# Nanobody substitutions at a charged and aromatic site on a DUF1330 protein

The site examined on this DUF1330 domain-containing protein from Alphaproteobacteria posed a mixed chemical problem. Aromatic side chains on a helix lay among acidic and basic groups, so a binder had to cover nonpolar surface while accommodating charges of both signs. All structures and binding effects described here were computed, and none was measured.

Target sequence: MFHMLTCFDLKPGTEIGAFRSSYSDFVKYMQSINLVEGTGPIGERQSDTAMDTDGERDHSFFVIMSFKDRAQVDEAVALLYAHDGPSEVAHKAVYWKVENPVFICWQDLD

Starting nanobody: QVQLQESGGGLVQPGGSLRLSCAASGTIFSRYEVGWYRQAPGKERELVASIFPIGYPDYAESVEGRFTISRDNVKNTLYLQMNSLKPEDTAMYYCRDGRYKSWGQGTQVTVSS

Co-folded model of the target and the binder:
Amino acid sequence: MFHMLTCFDLKPGTEIGAFRSSYSDFVKYMQSINLVEGTGPIGERQSDTAMDTDGERDHSFFVIMSFKDRAQVDEAVALLYAHDGPSEVAHKAVYWKVENPVFICWQDLD
Amino acid sequence: QVQLQESGGGLVQPGGSLRLSCAASGTIFSRYEVGWYRQAPGKERELVASIFPIGYPDYAESVEGRFTISRDNVKNTLYLQMNSLKPEDTAMYYCRDGRYKSWGQGTQVTVSS
């Protein structure tokens, strides 16, 4: 499988519950057209533990989206770059709420 | 230190136009998500327009088709072109840098006959 971690903050005036709703709608839509396999839970950073050692990022929230393979993620990106149709409506509801995103991608090793 | 300075506000009649500017130091607008917010008296501050480094600009429904966000990478300046202004657009307008979460002091826009 192919995975994308999104590290992000919320824009001022946005509550995490509103983001969760829009994110769920986006993932469900993309699953319905076979362009996303699934998502992990939305997480909140726990920077006060000894295991949180990253000094570079200061994001409050994290989520992992998963895809069948690299070809599925490339198709999903191409669709979203078109900035059109129902995929864009659902995607805008998410990125309109987000600021300072960082994406980290990996593929499972055999 | 990030410093953001808005300008270009003023008094304008309904249907008029204004162009807001935001000059920045300590950040590079082309590298981060940046946007314009506004706050009317007694209301919450709301996002009006934003632009991501590689993404397209995007707008609140209430201003789509009337406002245009843009940036000048050479001058490190963010713009908001506001056309077909309405009384409900009256607010203090703020520039925000999403990376450093910085605000300017704001520029007042008043749409009144």

Residues were numbered sequentially along each chain, without an antibody numbering scheme. The target presented Glu88, Lys92, Tyr95 and Trp96 in helical structure, and Asp9, Lys11, Pro12, Asp58, His83, Glu99, Asn100 and Pro101 in loops. The nanobody met them with its binding loops (CDRs) and framework. Every substitution was in the nanobody, and each mutant was compared with the parent sequence, meaning the best design up to that point.

## Threonine in place of Tyr56

Threonine in place of Tyr56, in CDR2, left predicted affinity about the same. The tyrosine had rested against target His83, which the shorter threonine hardly reached, suggesting that this contact contributed little. Tyr56 was retained.

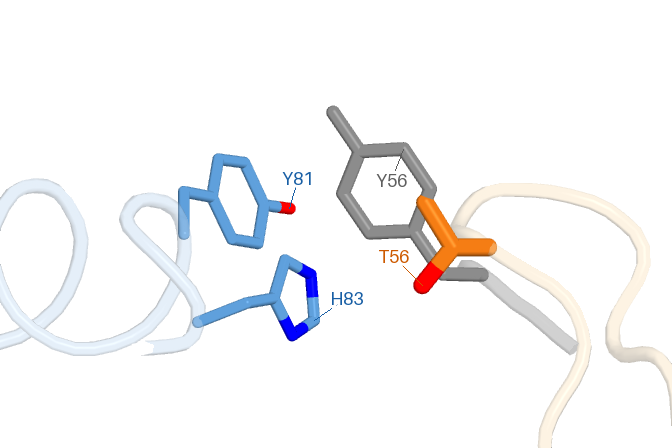
Threonine in place of Tyr56 near target Tyr81 and His83, with the old side chain gray, the new one orange and target residues blue. These views use one predicted model apiece and draw its polar contacts as dashes; the text goes by what most predictions agree on, which may be fewer bonds.

## Glutamine, aspartate and tyrosine in place of Phe52, Tyr59 and Gly98

Predicted affinity fell with glutamine in place of Phe52 and aspartate in place of Tyr59, both in CDR2, plus tyrosine in place of Gly98 in CDR3. Phe52 had lain against target Tyr95 and Pro101, the Tyr59 backbone had hydrogen-bonded to target Lys92, and Gly98 had grazed target Glu99 and Asn100. The mutant could not be placed reliably, and no single substitution could be blamed.

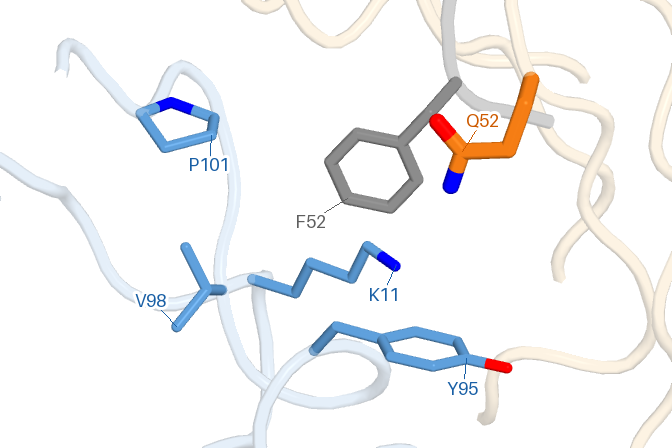
Glutamine in place of Phe52, with target Lys11, Tyr95, Val98 and Pro101.

## Isoleucine in place of Phe52

With isoleucine in place of Phe52 alone, predicted affinity held roughly steady. The ring's packing on target Tyr95 and Pro101 disappeared, but so did a close approach between the like charges of binder Glu33 and target Glu99. These effects may have offset each other. The parent sequence kept Phe52.

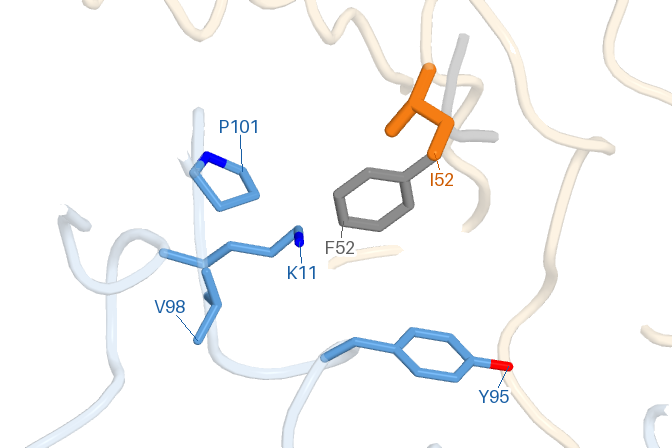
Isoleucine in place of Phe52, with target Lys11, Tyr95, Val98 and Pro101.

## Histidine in place of Arg96

Histidine in place of Arg96, in CDR3, lowered predicted affinity. Arginine had packed against target Pro12 and formed a salt bridge with target Glu99. Histidine, shorter and mostly uncharged, probably could not do both, although the mutant's position on the target was uncertain.

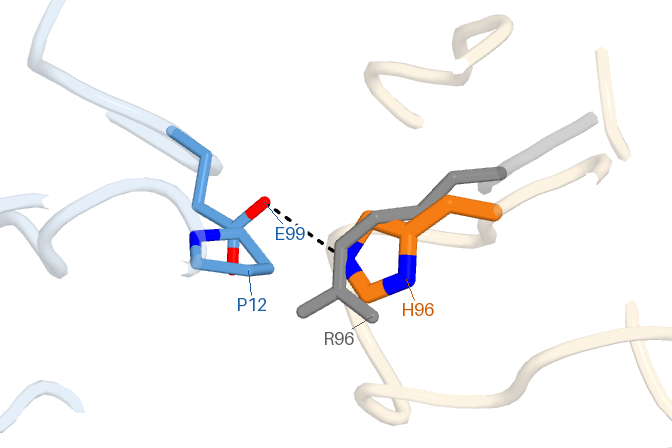
Histidine in place of Arg96, with target Pro12 and Glu99.

## Leucine, arginine and glutamine in place of Tyr59, Gly98 and Arg99

A mutant carrying leucine in place of Tyr59, arginine in place of Gly98 and glutamine in place of Arg99 fell steeply in predicted affinity. It removed the charge that Arg99 had paired with target Asp58 and added bulk beside target Glu99 and Asn100. Either might have mattered, as might the change at position 59, but no dependable model emerged.

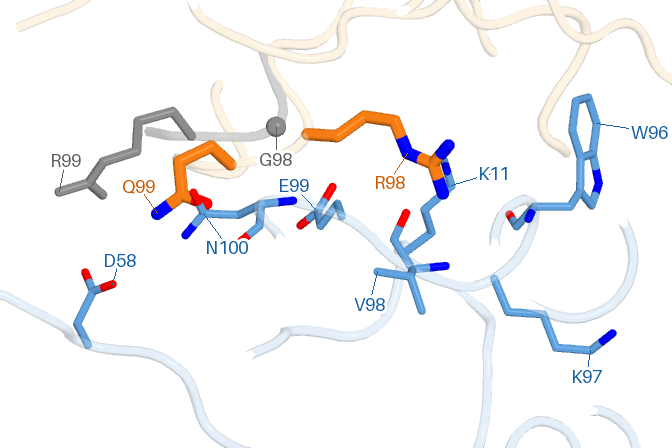
Glutamine in place of Arg99 and arginine in place of Gly98, overlaid on the parent's pose near target Lys11, Asp58, Glu99 and Asn100.

## Threonine in place of Asp58

Threonine in place of the binder's Asp58, in CDR2, made little difference to predicted affinity. Aspartate had formed a salt bridge with target Lys92 and a hydrogen bond with target Tyr95, but sat near the like charge of target Glu88. Threonine still packed on target Tyr95 and Trp96 and gave up attraction and repulsion together, perhaps an even trade. It was not adopted.

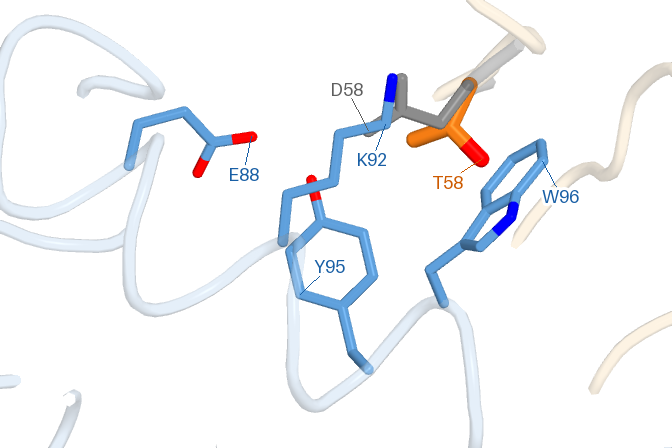
Threonine in place of binder Asp58, with target Glu88, Lys92, Tyr95 and Trp96.

## Asparagine in place of Asp58

Asparagine in place of binder Asp58 caused a large fall in predicted affinity, and no reliable pose was found. Losing the salt bridge to target Lys92 was an insufficient explanation, since threonine had lost it too. The contacts left this result unexplained.

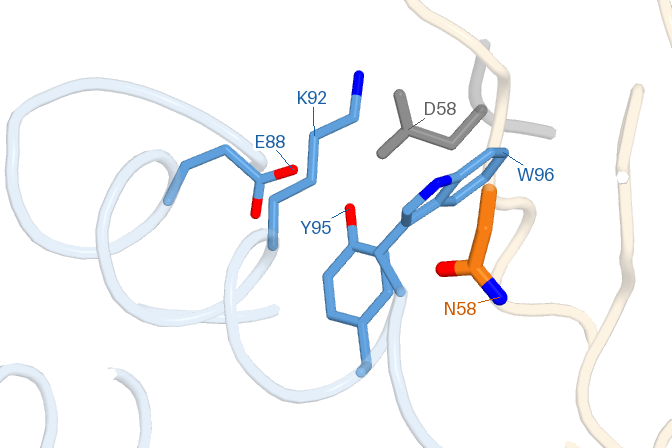
Asparagine in place of binder Asp58, with target Glu88, Lys92, Tyr95 and Trp96.

## Valine in place of Ser50

Predicted affinity rose with valine in place of Ser50, in CDR2. Serine had only brushed target Lys11 and Trp96, whereas valine packed against Trp96, plausibly because its methyl groups suited the indole ring better than a hydroxyl did. Binder Glu33 also ceased to crowd target Glu99, while some CDR2 packing on target Tyr95 and Pro101 was lost. This mutant became the parent sequence.

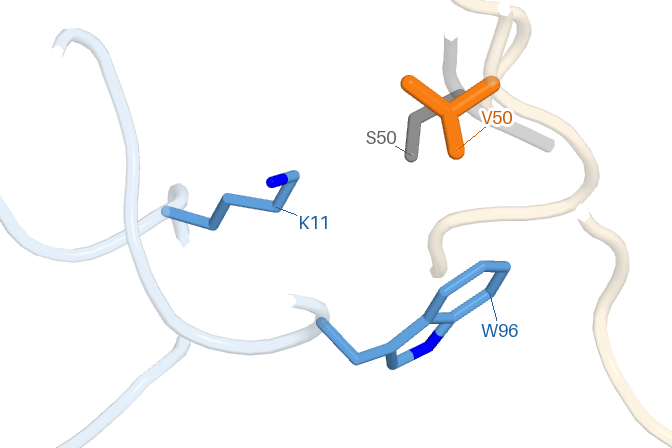
Valine in place of Ser50, with target Lys11 and Trp96.

## Isoleucine, asparagine and arginine in place of Phe52, Gly98 and Tyr100

Combining isoleucine in place of Phe52, asparagine in place of Gly98 and arginine in place of Tyr100 sharply reduced predicted affinity. Phe52 had contacted target Tyr95, Gly98 had scarcely touched the target, and Tyr100 had made no consistent contact. Isoleucine's earlier tolerance cast suspicion on the CDR3 substitutions, but the parent sequence had since changed and the mutant's pose was unresolved.

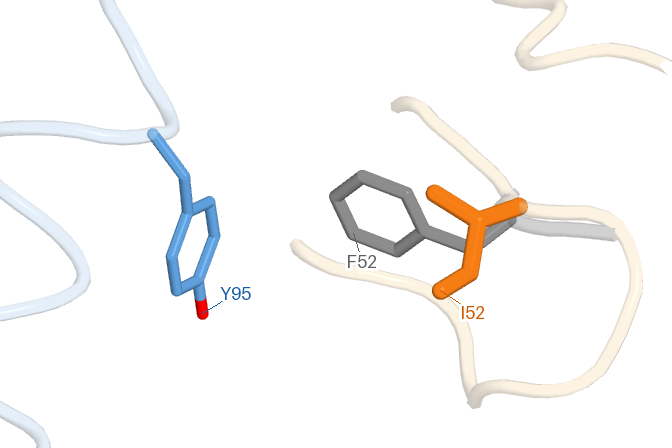
Isoleucine in place of Phe52, overlaid on the parent's pose beside target Tyr95.

## Tyrosine in place of Asp58

Predicted affinity was essentially unchanged by tyrosine in place of binder Asp58. The ring lay against target Lys92 and Trp96 without aspartate's polar bonds or its repulsion from target Glu88. Contacts gained elsewhere, including a hydrogen bond from binder Glu33 to the backbone of target Asn100, brought no net benefit, and aspartate stayed.

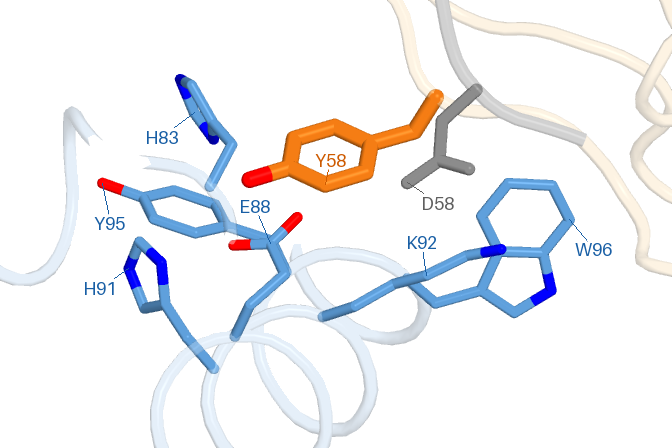
Tyrosine in place of binder Asp58, with target Glu88, Lys92, Tyr95 and Trp96 among the surrounding residues.

## Threonine, leucine and lysine in place of Tyr56, Asp58 and Arg96

Threonine in place of Tyr56, leucine in place of Asp58 and lysine in place of Arg96 together produced a steep drop in predicted affinity. Leucine could not reproduce aspartate's polar bonds to target Lys92 and Tyr95, and lysine kept the positive charge but lacked the guanidinium group that had met target Glu99. With no trustworthy structure, the cause remained open.

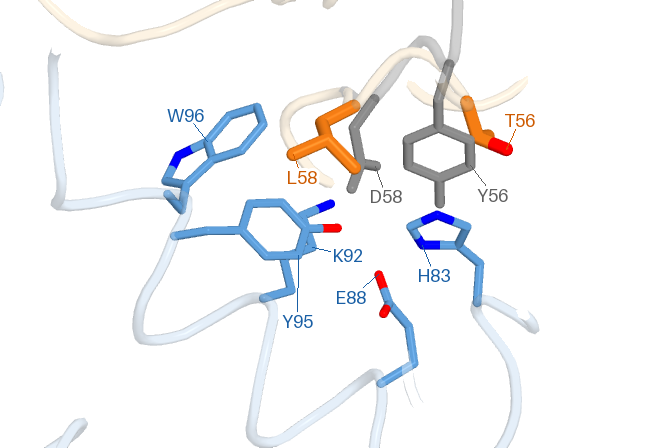
Leucine in place of binder Asp58 and threonine in place of Tyr56, overlaid on the parent's pose near target His83, Glu88, Lys92, Tyr95 and Trp96.

## Threonine in place of Ile54

Threonine in place of Ile54, in CDR2, raised predicted affinity. Neither residue contacted the target consistently, but nearby Tyr56 gained a hydrogen bond to target Glu88. The benefit may therefore have been indirect, through a shift in the loop. Thr54 joined Val50 in the parent sequence.

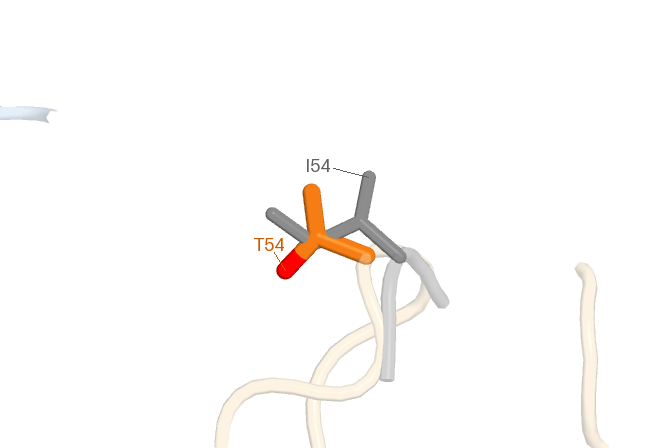
Threonine in place of Ile54, with no target residue near enough to be drawn.

## Aspartate, alanine and serine in place of Glu33, Pro57 and Asp58

Predicted affinity rose with aspartate in place of Glu33 in CDR1, alanine in place of Pro57 and serine in place of Asp58. Serine hydrogen-bonded to target Lys92 and Tyr95 without bringing a negative charge near target Glu88, a plausible advantage. The shorter Asp33 lost the salt bridge to target Lys11, Ala57 made no lasting contact, and framework Ala60 settled against target Trp96. All three substitutions were carried forward, their individual contributions unknown.

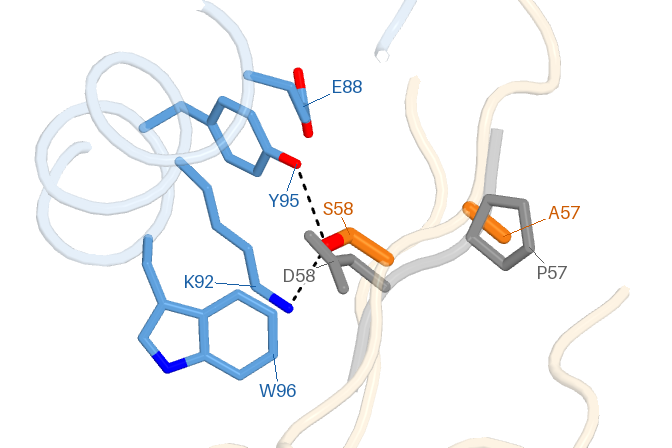
Serine in place of binder Asp58 and alanine in place of Pro57, with target Glu88, Lys92, Tyr95 and Trp96.

## Serine, glycine and arginine in place of Gly98, Arg99 and Lys101

A CDR3 mutant with serine in place of Gly98, glycine in place of Arg99 and arginine in place of Lys101 fell in predicted affinity. Arg101 kept lysine's salt bridge to target Asp9 and added one to target Asp58, while Ser98 packed on target Glu99. Lysine's packing on Asp9 was lost, however, as was that of Ala60 on target Trp96. These losses may have outweighed the gains.

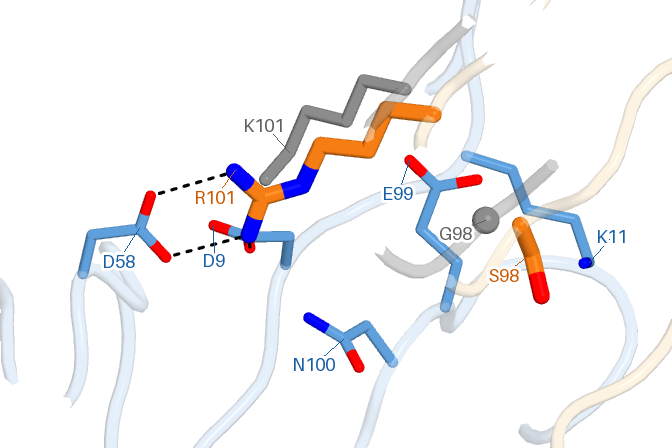
Arginine in place of Lys101 and serine in place of Gly98, with target Asp9, Lys11, Asp58, Glu99 and Asn100.

## Glutamate, isoleucine and aspartate in place of Asp33, Phe52 and Ser58

Predicted affinity fell a long way with glutamate in place of Asp33, isoleucine in place of Phe52 and aspartate in place of Ser58. Salt bridges to target Lys11 and Lys92 returned, but so did the repulsion from target Glu88, and neither position 52 nor 58 packed on target Tyr95 any longer. The restored ion pairs apparently could not compensate.

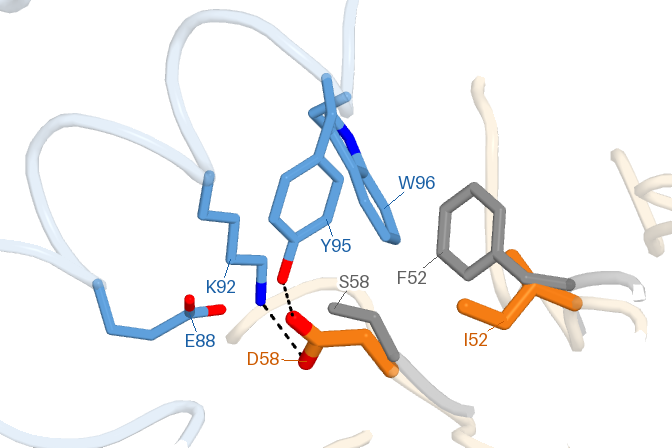
Aspartate in place of Ser58 and isoleucine in place of Phe52, with target Glu88, Lys92, Tyr95 and Trp96.

## Alanine, asparagine and aspartate in place of Val34, Pro53 and Ser58

Alanine in place of Val34, asparagine in place of Pro53 and aspartate in place of Ser58 lowered predicted affinity. Positions 34 and 53 had no stable target contact before or after, while aspartate again paired with target Lys92 close to target Glu88. This was consistent with a preference for serine, though effects on the nanobody's own structure could not be excluded.

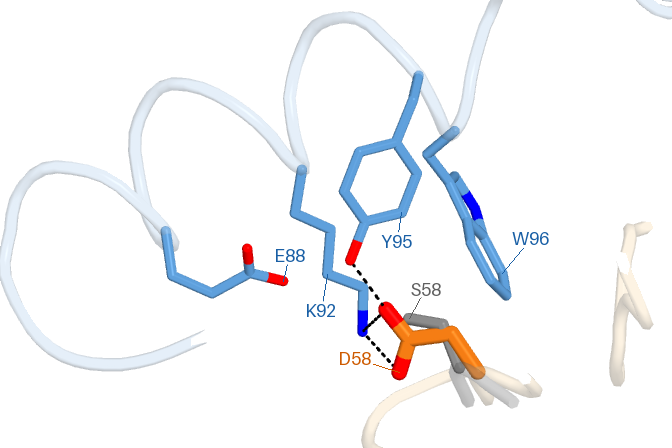
Aspartate in place of Ser58, with target Glu88, Lys92, Tyr95 and Trp96.

## Tyrosine in place of Lys101

Tyrosine in place of Lys101 brought a large fall in predicted affinity. Lysine had both packed against target Asp9 and paired with its charge. A neutral ring probably suited this acidic patch poorly, although the mutant could not be positioned with confidence.

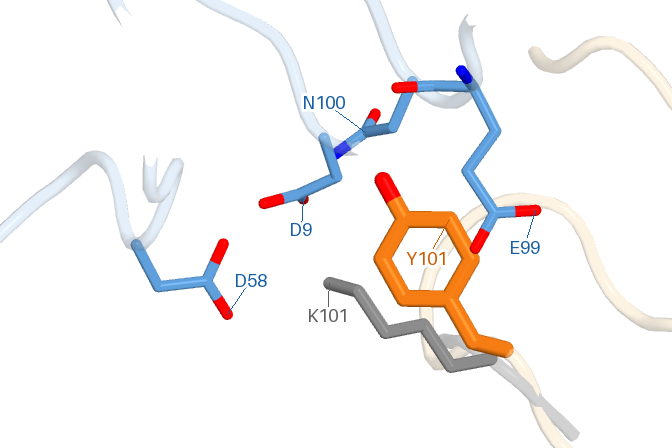
Tyrosine in place of Lys101, overlaid on the parent's pose near target Asp9, Asp58, Glu99 and Asn100.

## The resulting design and the target's preferences

The best design carried Asp33, Val50, Thr54, Ala57 and Ser58. Its predicted affinity was far above that of the starting nanobody, and its interface was modelled with confidence.

Final nanobody: QVQLQESGGGLVQPGGSLRLSCAASGTIFSRYDVGWYRQAPGKERELVAVIFPTGYASYAESVEGRFTISRDNVKNTLYLQMNSLKPEDTAMYYCRDGRYKSWGQGTQVTVSS

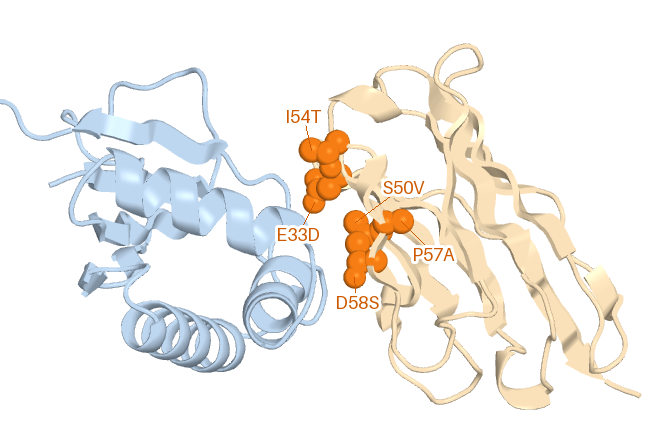
The whole final complex, with the target pale blue, the binder pale orange and side chains differing from the start shown as orange spheres.

The predictions favored nonpolar cover for the target's rings. Binder Leu47, Val50 and Ala60 met target Trp96, Phe52 met Tyr95, and Tyr37 and Trp103 met Pro12. Of these binder positions, only 50 and 52 were varied: valine improved on serine, and the Phe52 ring was dispensable in the starting design.

Along the helix, the favored design used neutral hydrogen-bonding groups. Binder Ser58 engaged target Lys92 and Tyr95, the Tyr59 backbone also bound Lys92, and Tyr56 reached Glu88, apparently helped by threonine at position 54. At the acidic loops, the predictions favored long, positively charged side chains, with binder Arg96 against target Glu99 and Lys101 against target Asp9.

The predictions argued against histidine at binder position 96, tyrosine at 101 and asparagine at 58. Restoring aspartate at 58 or replacing Gly98 also accompanied losses, though only alongside other substitutions. Additional salt bridges did not by themselves signal higher predicted affinity, particularly when packing was lost or a like charge lay nearby.